A tryptophan on one of the target's helices was the most distinctive residue of the site, lying among glutamates where both helices of the binder met it. The target was a phage protein from bacteria, or possibly one domain of it, and the binder was a 63-residue miniprotein.

Target sequence: MGIIVNLQEIIEGMDMQFEGTNTYLNRKTGEIISISEEDLRAAEDDDTFEHLPEWHQEAMKVAIDVIENYGDYNRLPTNYDINEYEMMEDFCFTIIDERSKNMLLNAIQGRGAFRRFKDHIYRLGIEKKWYAFREGRYKEIAIDWCKNHNIHWIE

Starting binder sequence: ERNFFQVQNSIIRVIRRIHRRIKLAAGVGNMTPEELEELIADIKELIELIIEMIEILIEEAKQ

The predicted pose of the binder on its target:
């Protein structure tokens, strides 16, 4: 039996990502880890790190392992893979009332789309429907990611 | 005993869990008492992890 991951941990990692870090599943341990892009670059450049504080040297050992044994790691879906704008647009097309649908489709055009979308779903009273739709899409992406990487999961 | 990297990554996992609980609660507009208790427990865990990280840094500074 191989490593089994908790799907909610994958979804949590997808839903909140930190700028300047990469998040990976370690296929050998089942752990989800986040590593700074700066440390990964240093590991790729064969830099020495004995001059760094002990806590940083420990992080560098992990960064080196990721670089040297990349096949042991799978990067989680990124913000590019998730495409929240597409989710908003797809949600709009689920709305039966044509006036509400068109109002939302217009609201998501251009800068400030996310804020205007959230304001409109609040006024229309469909926030619960949106978050349920969004939750379903995040779960779908996580499951597809697991399938594409031959990762077993539990829900 | 956990090293700095392990504690840092545990902090990240707890923050992500808290973020998701808050986001889901925003969609529903309320939390049940049980959901609130889970959120409070996560916040307590986060505080404990931050203290652990500080203790590791203090111990390293003594060396």

In the starting complex, binder Phe4, Leu57 and Glu60 gathered around this tryptophan, Trp55. The binder's first helix continued past target Ile33, Ser34, Phe18 and Met16 to an acidic patch at Glu12 and Asp15. All structures and outcomes described here were computed, and none was confirmed by experiment. Each variant was compared with its parent sequence, the best design up to that point.

## Variant 1: position 16

The Arg16Met variant, set against the parent sequence, was predicted to be a far weaker binder. Binder Arg16 had rested against target Glu12, Gly13 and Met16 while hydrogen bonding to Thr23, Ser34 and the Met16 backbone. The variant could not be placed reliably on the target, plausibly because methionine retains much of arginine's length but none of its side-chain hydrogen bond donors.

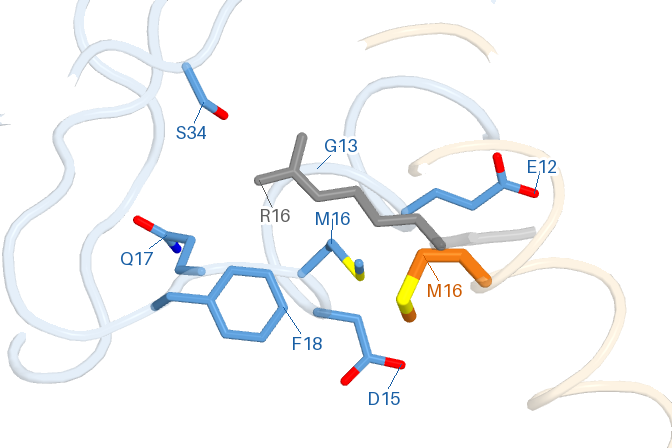
Arg16Met, with the old side chain in gray, the new one in orange, and target residues including Glu12, Met16 and Ser34 in blue. Here and below, any dashes link polar atoms that lie close in one sampled model; the description keeps to bonds found in a majority of the models.

## Variant 2: positions 3, 9 and 20

The computed effect of Asn3Lys/Asn9Tyr/Arg20Tyr was neutral for binding. Binder position 3 lost its contact with target Glu58, and Tyr9 lost the hydrogen bond to the Ser34 backbone but reached Val62. Binder Tyr20 lay against target Ile11, Glu12 and Asp15, without arginine's bond to Gln8 or its salt bridges to Asp15 and Glu135. Aromatic packing may have offset the polar losses, although the individual effects could not be separated.

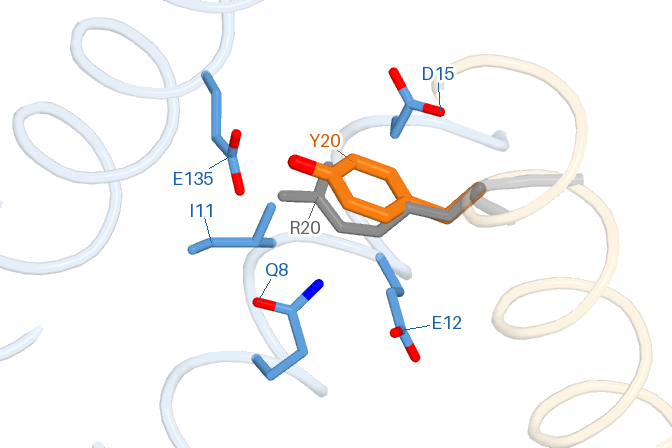
Arg20Tyr beside target Gln8, Ile11, Glu12, Asp15 and Glu135.

## Variant 3: position 26

Ala26Arg, in the binder's first helix, had a neutral influence on predicted binding. Alanine had made no lasting contact, and arginine only grazed target Glu127. The added charge was probably too peripheral to form a useful ion pair.

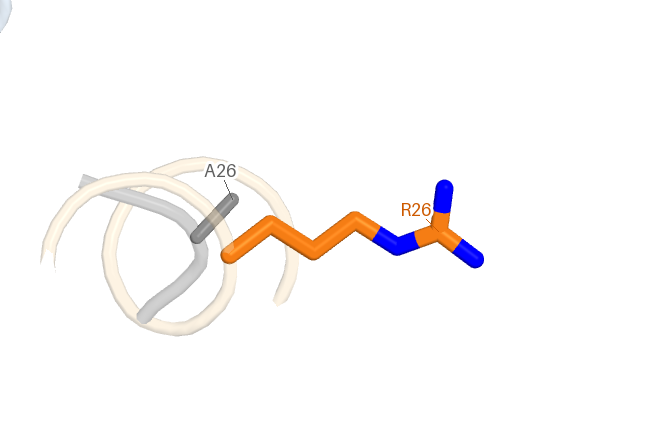
Ala26Arg, with no target residue near enough to be drawn.

## Variant 4: position 24

Leu24Ile appeared inconsequential for modelled binding. The leucine had only brushed target Glu135, and the isoleucine made no persistent contact, so there was apparently little to lose.

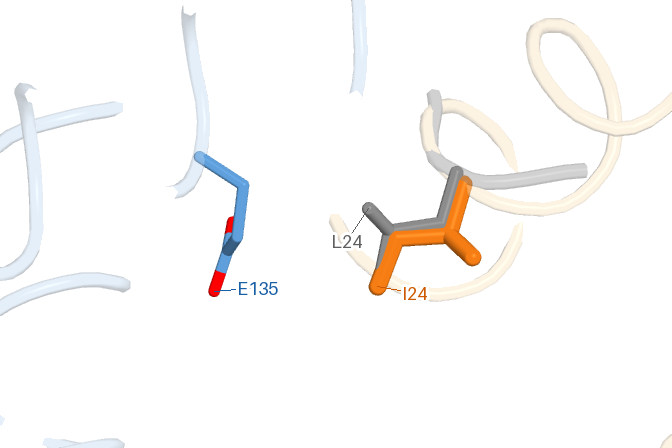
Leu24Ile near target Glu135.

## Variant 5: position 4

The Phe4Tyr variant was expected to bind about as well as the parent sequence, which remained the starting design. Either ring lay against target Trp55, and the backbone hydrogen bond to Glu58 persisted. With these interactions intact, the added hydroxyl and the small shifts elsewhere seemed to matter little.

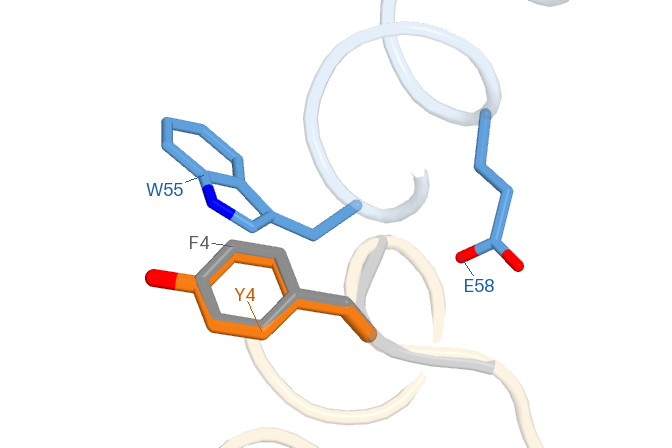
Phe4Tyr with target Trp55 and Glu58.

## Variant 6: positions 16, 23 and 27

In the Arg16Val/Lys23Trp/Gly27Leu variant, predicted binding was greatly diminished, and no dependable bound arrangement emerged. The replacements removed the hydrogen bonding group of binder Arg16 and the charge that paired Lys23 with target Asp15, while adding bulk near target Lys128 and Tyr131. Losing the arginine could have sufficed, given Arg16Met, but the other changes may have contributed.

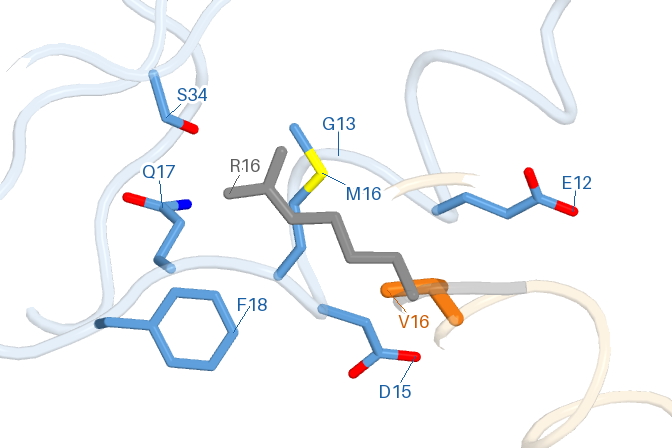
Arg16Val among target residues including Glu12, Met16, Phe18 and Ser34.

## Variant 7: positions 16, 20 and 23

The modelled effect of Arg16Pro/Arg20Leu/Lys23Ser was highly unfavorable for binding. The original basic side chains had all faced the target's acidic patch around Glu12 and Asp15. The variant had no trustworthy placement, which could reflect both the loss of complementary charge and the distortion that proline brings to a helix.

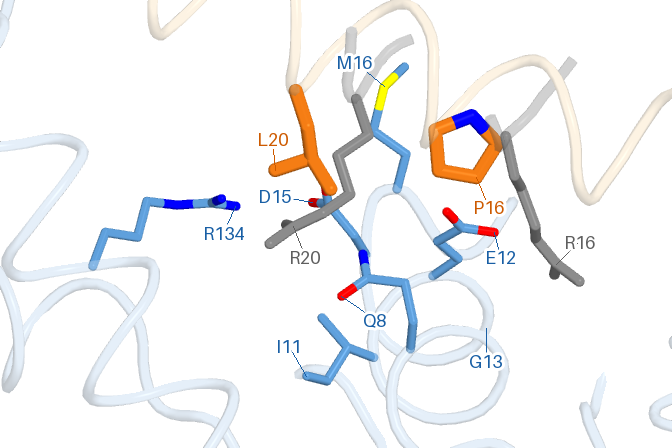
Arg16Pro and Arg20Leu near target Gln8, Glu12, Asp15 and Met16.

## Variant 8: positions 12, 15 and 16

Ile12Asn/Ile15Trp/Arg16Ser, within the binding region, strongly disfavored predicted binding. Binder Ile12 and Ile15 had made nonpolar contacts with target Phe18 and Met16, respectively, whereas the variant's contacts could not be established. Asparagine is a poor partner for a hydrophobic patch, tryptophan may have been too bulky, and serine was probably too short to reach arginine's partners, but no single cause was isolated.

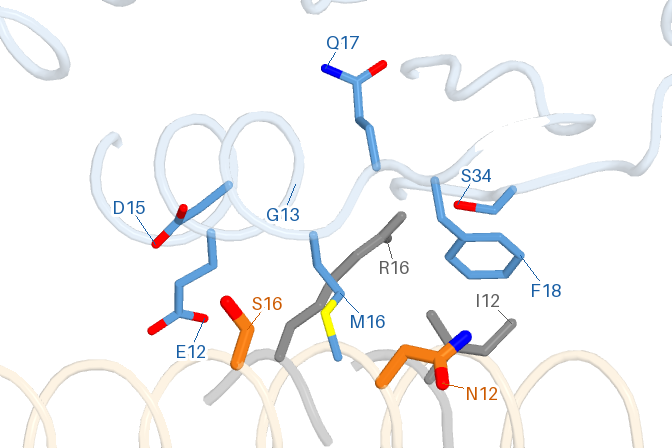
Arg16Ser and Ile12Asn near target Glu12, Met16, Phe18 and Ser34.

## Variant 9: positions 16, 19 and 27

Arg16Ile/His19Asn/Gly27Val appeared severely detrimental to computed binding, and the binder's position was left uncertain. Binder His19 had lain against target Asp15 and Met16, while Gly27 had skimmed the edge of the site. Their replacements could not be judged apart from the exchange of Arg16 for a side chain unable to hydrogen bond.

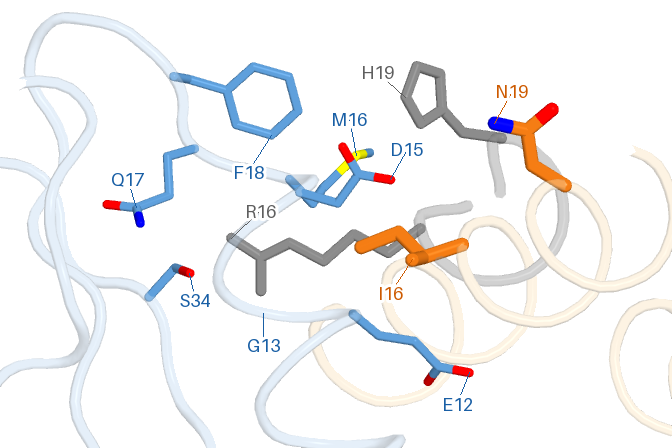
Arg16Ile and His19Asn near target Glu12, Asp15, Met16 and Ser34.

## Variant 10: position 17

The Arg17Pro variant was predicted to bind far worse. Binder Arg17 had touched only target Glu12, yet its replacement left no credible complex. Proline lacks the amide hydrogen needed within a helix, so it probably disturbed the backbone that presented the neighboring Arg16. The result therefore said little about whether position 17 needed arginine itself.

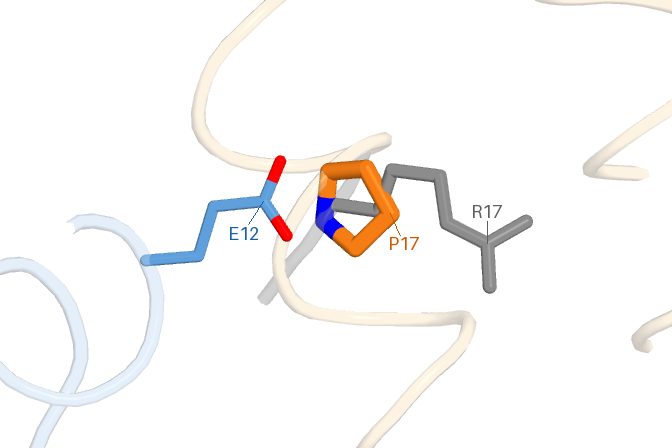
Arg17Pro beside target Glu12.

## Variant 11: position 9

With Asn9Gln, predicted binding was enhanced, and the variant became the parent sequence. Like asparagine, glutamine rested on target Ile33 and hydrogen bonded to the Ser34 backbone. Elsewhere, binder Lys23 gained contact with target Tyr131, while binder Phe5 lost contact with Ile35. The longer amide may have reached the target strand with better geometry, but the contacts alone did not explain the gain.

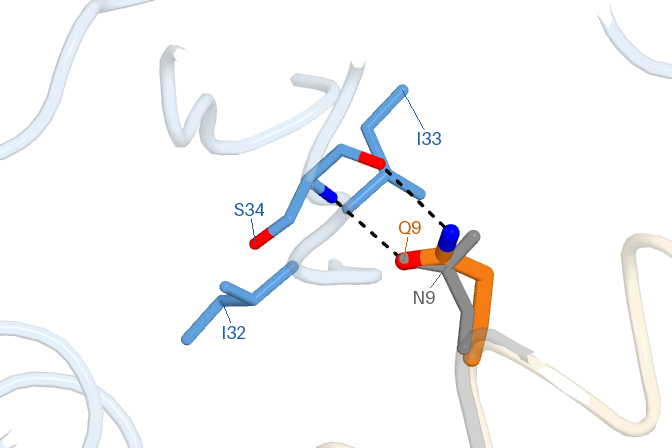
Asn9Gln alongside target Ile32, Ile33 and Ser34.

## Variant 12: positions 20, 26 and 60

The computed effect of Arg20Ser/Ala26Arg/Glu60Gln was favorable for binding, and all three replacements joined Gln9 in the parent sequence. Binder Glu60 had held a negative charge close to target Glu54. The neutral Gln60 kept that packing, lay against Trp55, and hydrogen bonded to Glu58 and the Trp55 backbone.

Binder Ser20 gave up the salt bridges to target Asp15 and Glu135 but bonded to Gln8 and still touched Glu12, while Arg26 found no stable partner. Relief of repulsion at position 60 was a plausible source of the gain, although no variant tested it alone.

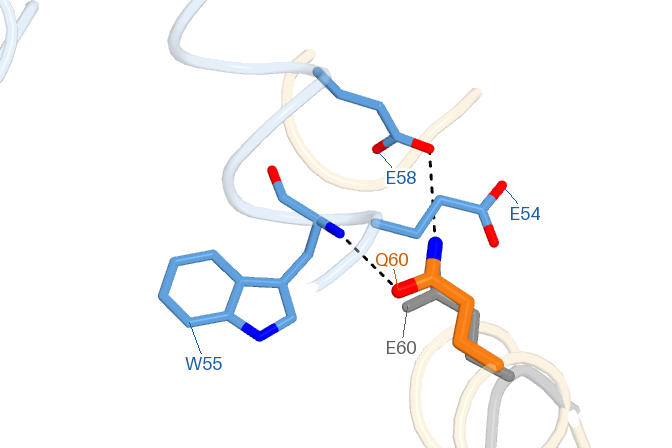
Glu60Gln with target Glu54, Trp55 and Glu58.

## Variant 13: position 24

The Leu24Ile variant, set against the new parent sequence, was predicted to be an equivalent binder and was not retained. Neither side chain engaged the target consistently, in keeping with the earlier result at this position.

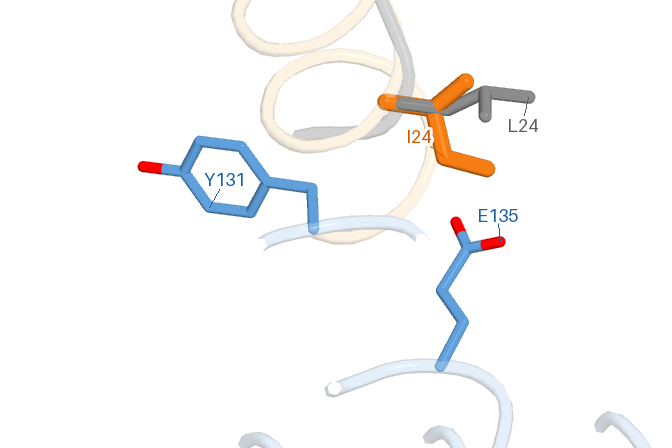
Leu24Ile near target Tyr131 and Glu135.

## Variant 14: positions 3, 4 and 16

The modelled effect of Asn3Thr/Phe4Tyr/Arg16Met was strongly unfavorable for binding. Binder Thr3 hydrogen bonded to target Glu58, and Tyr4 stayed on Trp55, although the backbone bond to Glu58 passed to binder Phe5. Binder Gln60 lost its packing against Trp55 and its bond to Glu58. The new methionine lay against target Glu12, Gly13 and Phe18 with none of arginine's hydrogen bonds. It was the likeliest cause, since in the starting design Arg16Met alone had been very damaging and Phe4Tyr neutral.

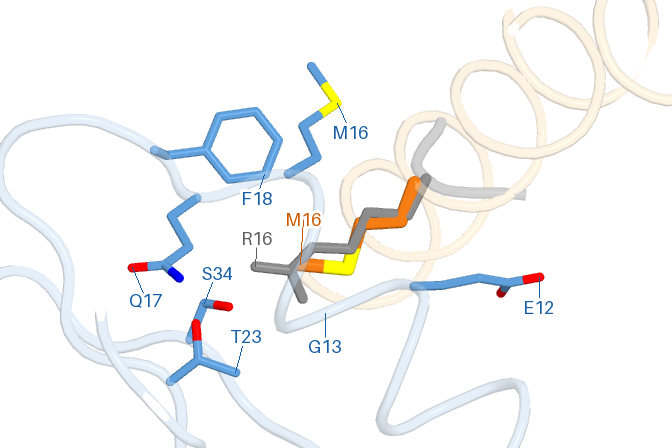
Arg16Met among target residues including Glu12, Gly13, Phe18, Thr23 and Ser34.

## Variant 15: positions 9, 27 and 60

Gln9Tyr/Gly27Tyr/Gln60Tyr heavily disfavored predicted binding. Binder position 9 left target Ile33 and the Ser34 backbone for Glu31 and Ile32. Binder Tyr27 met target Lys128, Tyr131 and Ala132, a surface that glycine had hardly reached, and Tyr60 kept glutamine's contacts except the bond to the Trp55 backbone. The added bulk may have displaced the binder at the cost of hydrogen bonds. Tyr9 had been tolerated in another combination, however, and no one replacement could be blamed.

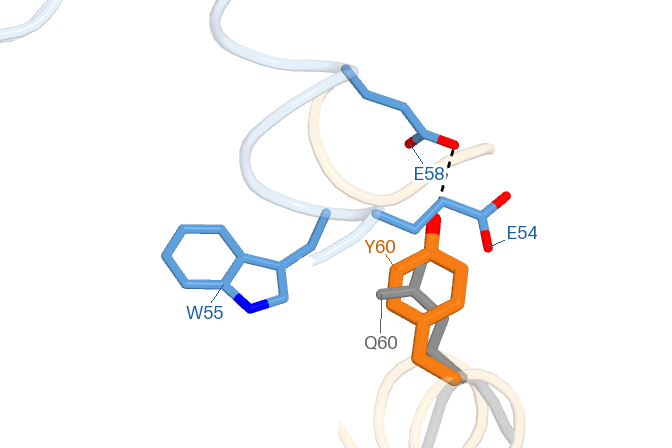
Gln60Tyr with target Glu54, Trp55 and Glu58.

## Variant 16: position 16

Arg16Leu appeared highly detrimental to modelled binding. Leucine settled against target Glu12, Met16 and Phe18, but the hydrogen bonds to Thr23, Ser34 and the Met16 backbone disappeared. As with methionine, nonpolar contact seemed unable to substitute for arginine's polar network.

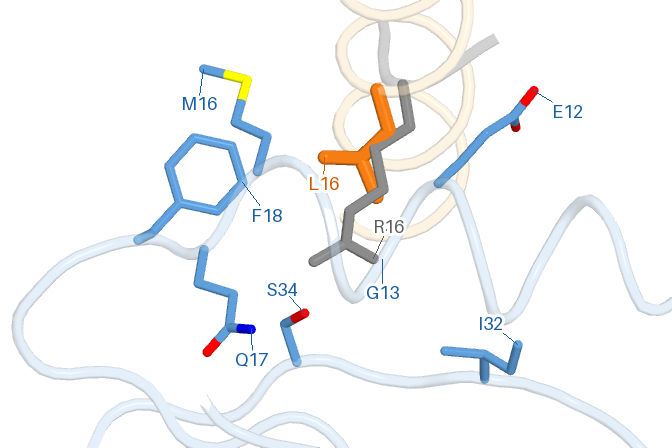
Arg16Leu among target residues including Glu12, Met16, Phe18 and Ser34.

## The resulting design and the target's preferences

The best design was variant 12, which carried Asn9Gln/Arg20Ser/Ala26Arg/Glu60Gln relative to the start. It was predicted to bind far better than the starting design, with a confidently modelled interface.

Final binder sequence: ERNFFQVQQSIIRVIRRIHSRIKLARGVGNMTPEELEELIADIKELIELIIEMIEILIEQAKQ

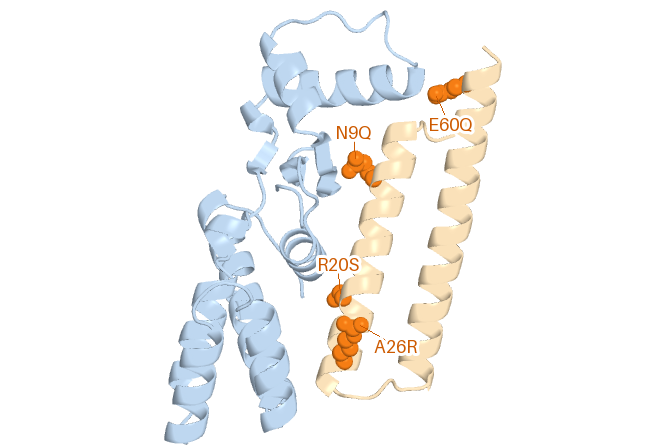
The whole final complex, with the target in pale blue, the binder in pale orange, and side chains that differ from the start as orange spheres.

Above all, the predictions favored arginine at binder position 16, where it could hydrogen bond to target Thr23, Ser34 and the Met16 backbone. Every variant lacking it fared far worse. They also preferred glutamine to asparagine at position 9, beside the target strand. A neutral amide at position 60 suited the acidic surroundings of target Trp55, and serine was accommodated at position 20, although both were supported only in combination.

Nonpolar contacts completed the modelled interface. Binder position 4 accepted phenylalanine or tyrosine against target Trp55, alongside binder Leu57. Binder Phe5 covered target Ala59 and Val62, Ile12 met Phe18, and Ile15 and His19 met Met16, with Lys23 pairing with target Asp15 nearby. Of these, only position 4 was varied alone, while the peripheral positions 24 and 26 were indifferent to the replacements tried. The predictions thus favored keeping this packing and its accompanying hydrogen bonds, while avoiding nonpolar substitutes for Arg16, proline within the first helix and, more tentatively, a negative charge at position 60 or simultaneous bulky replacements at positions 9, 27 and 60.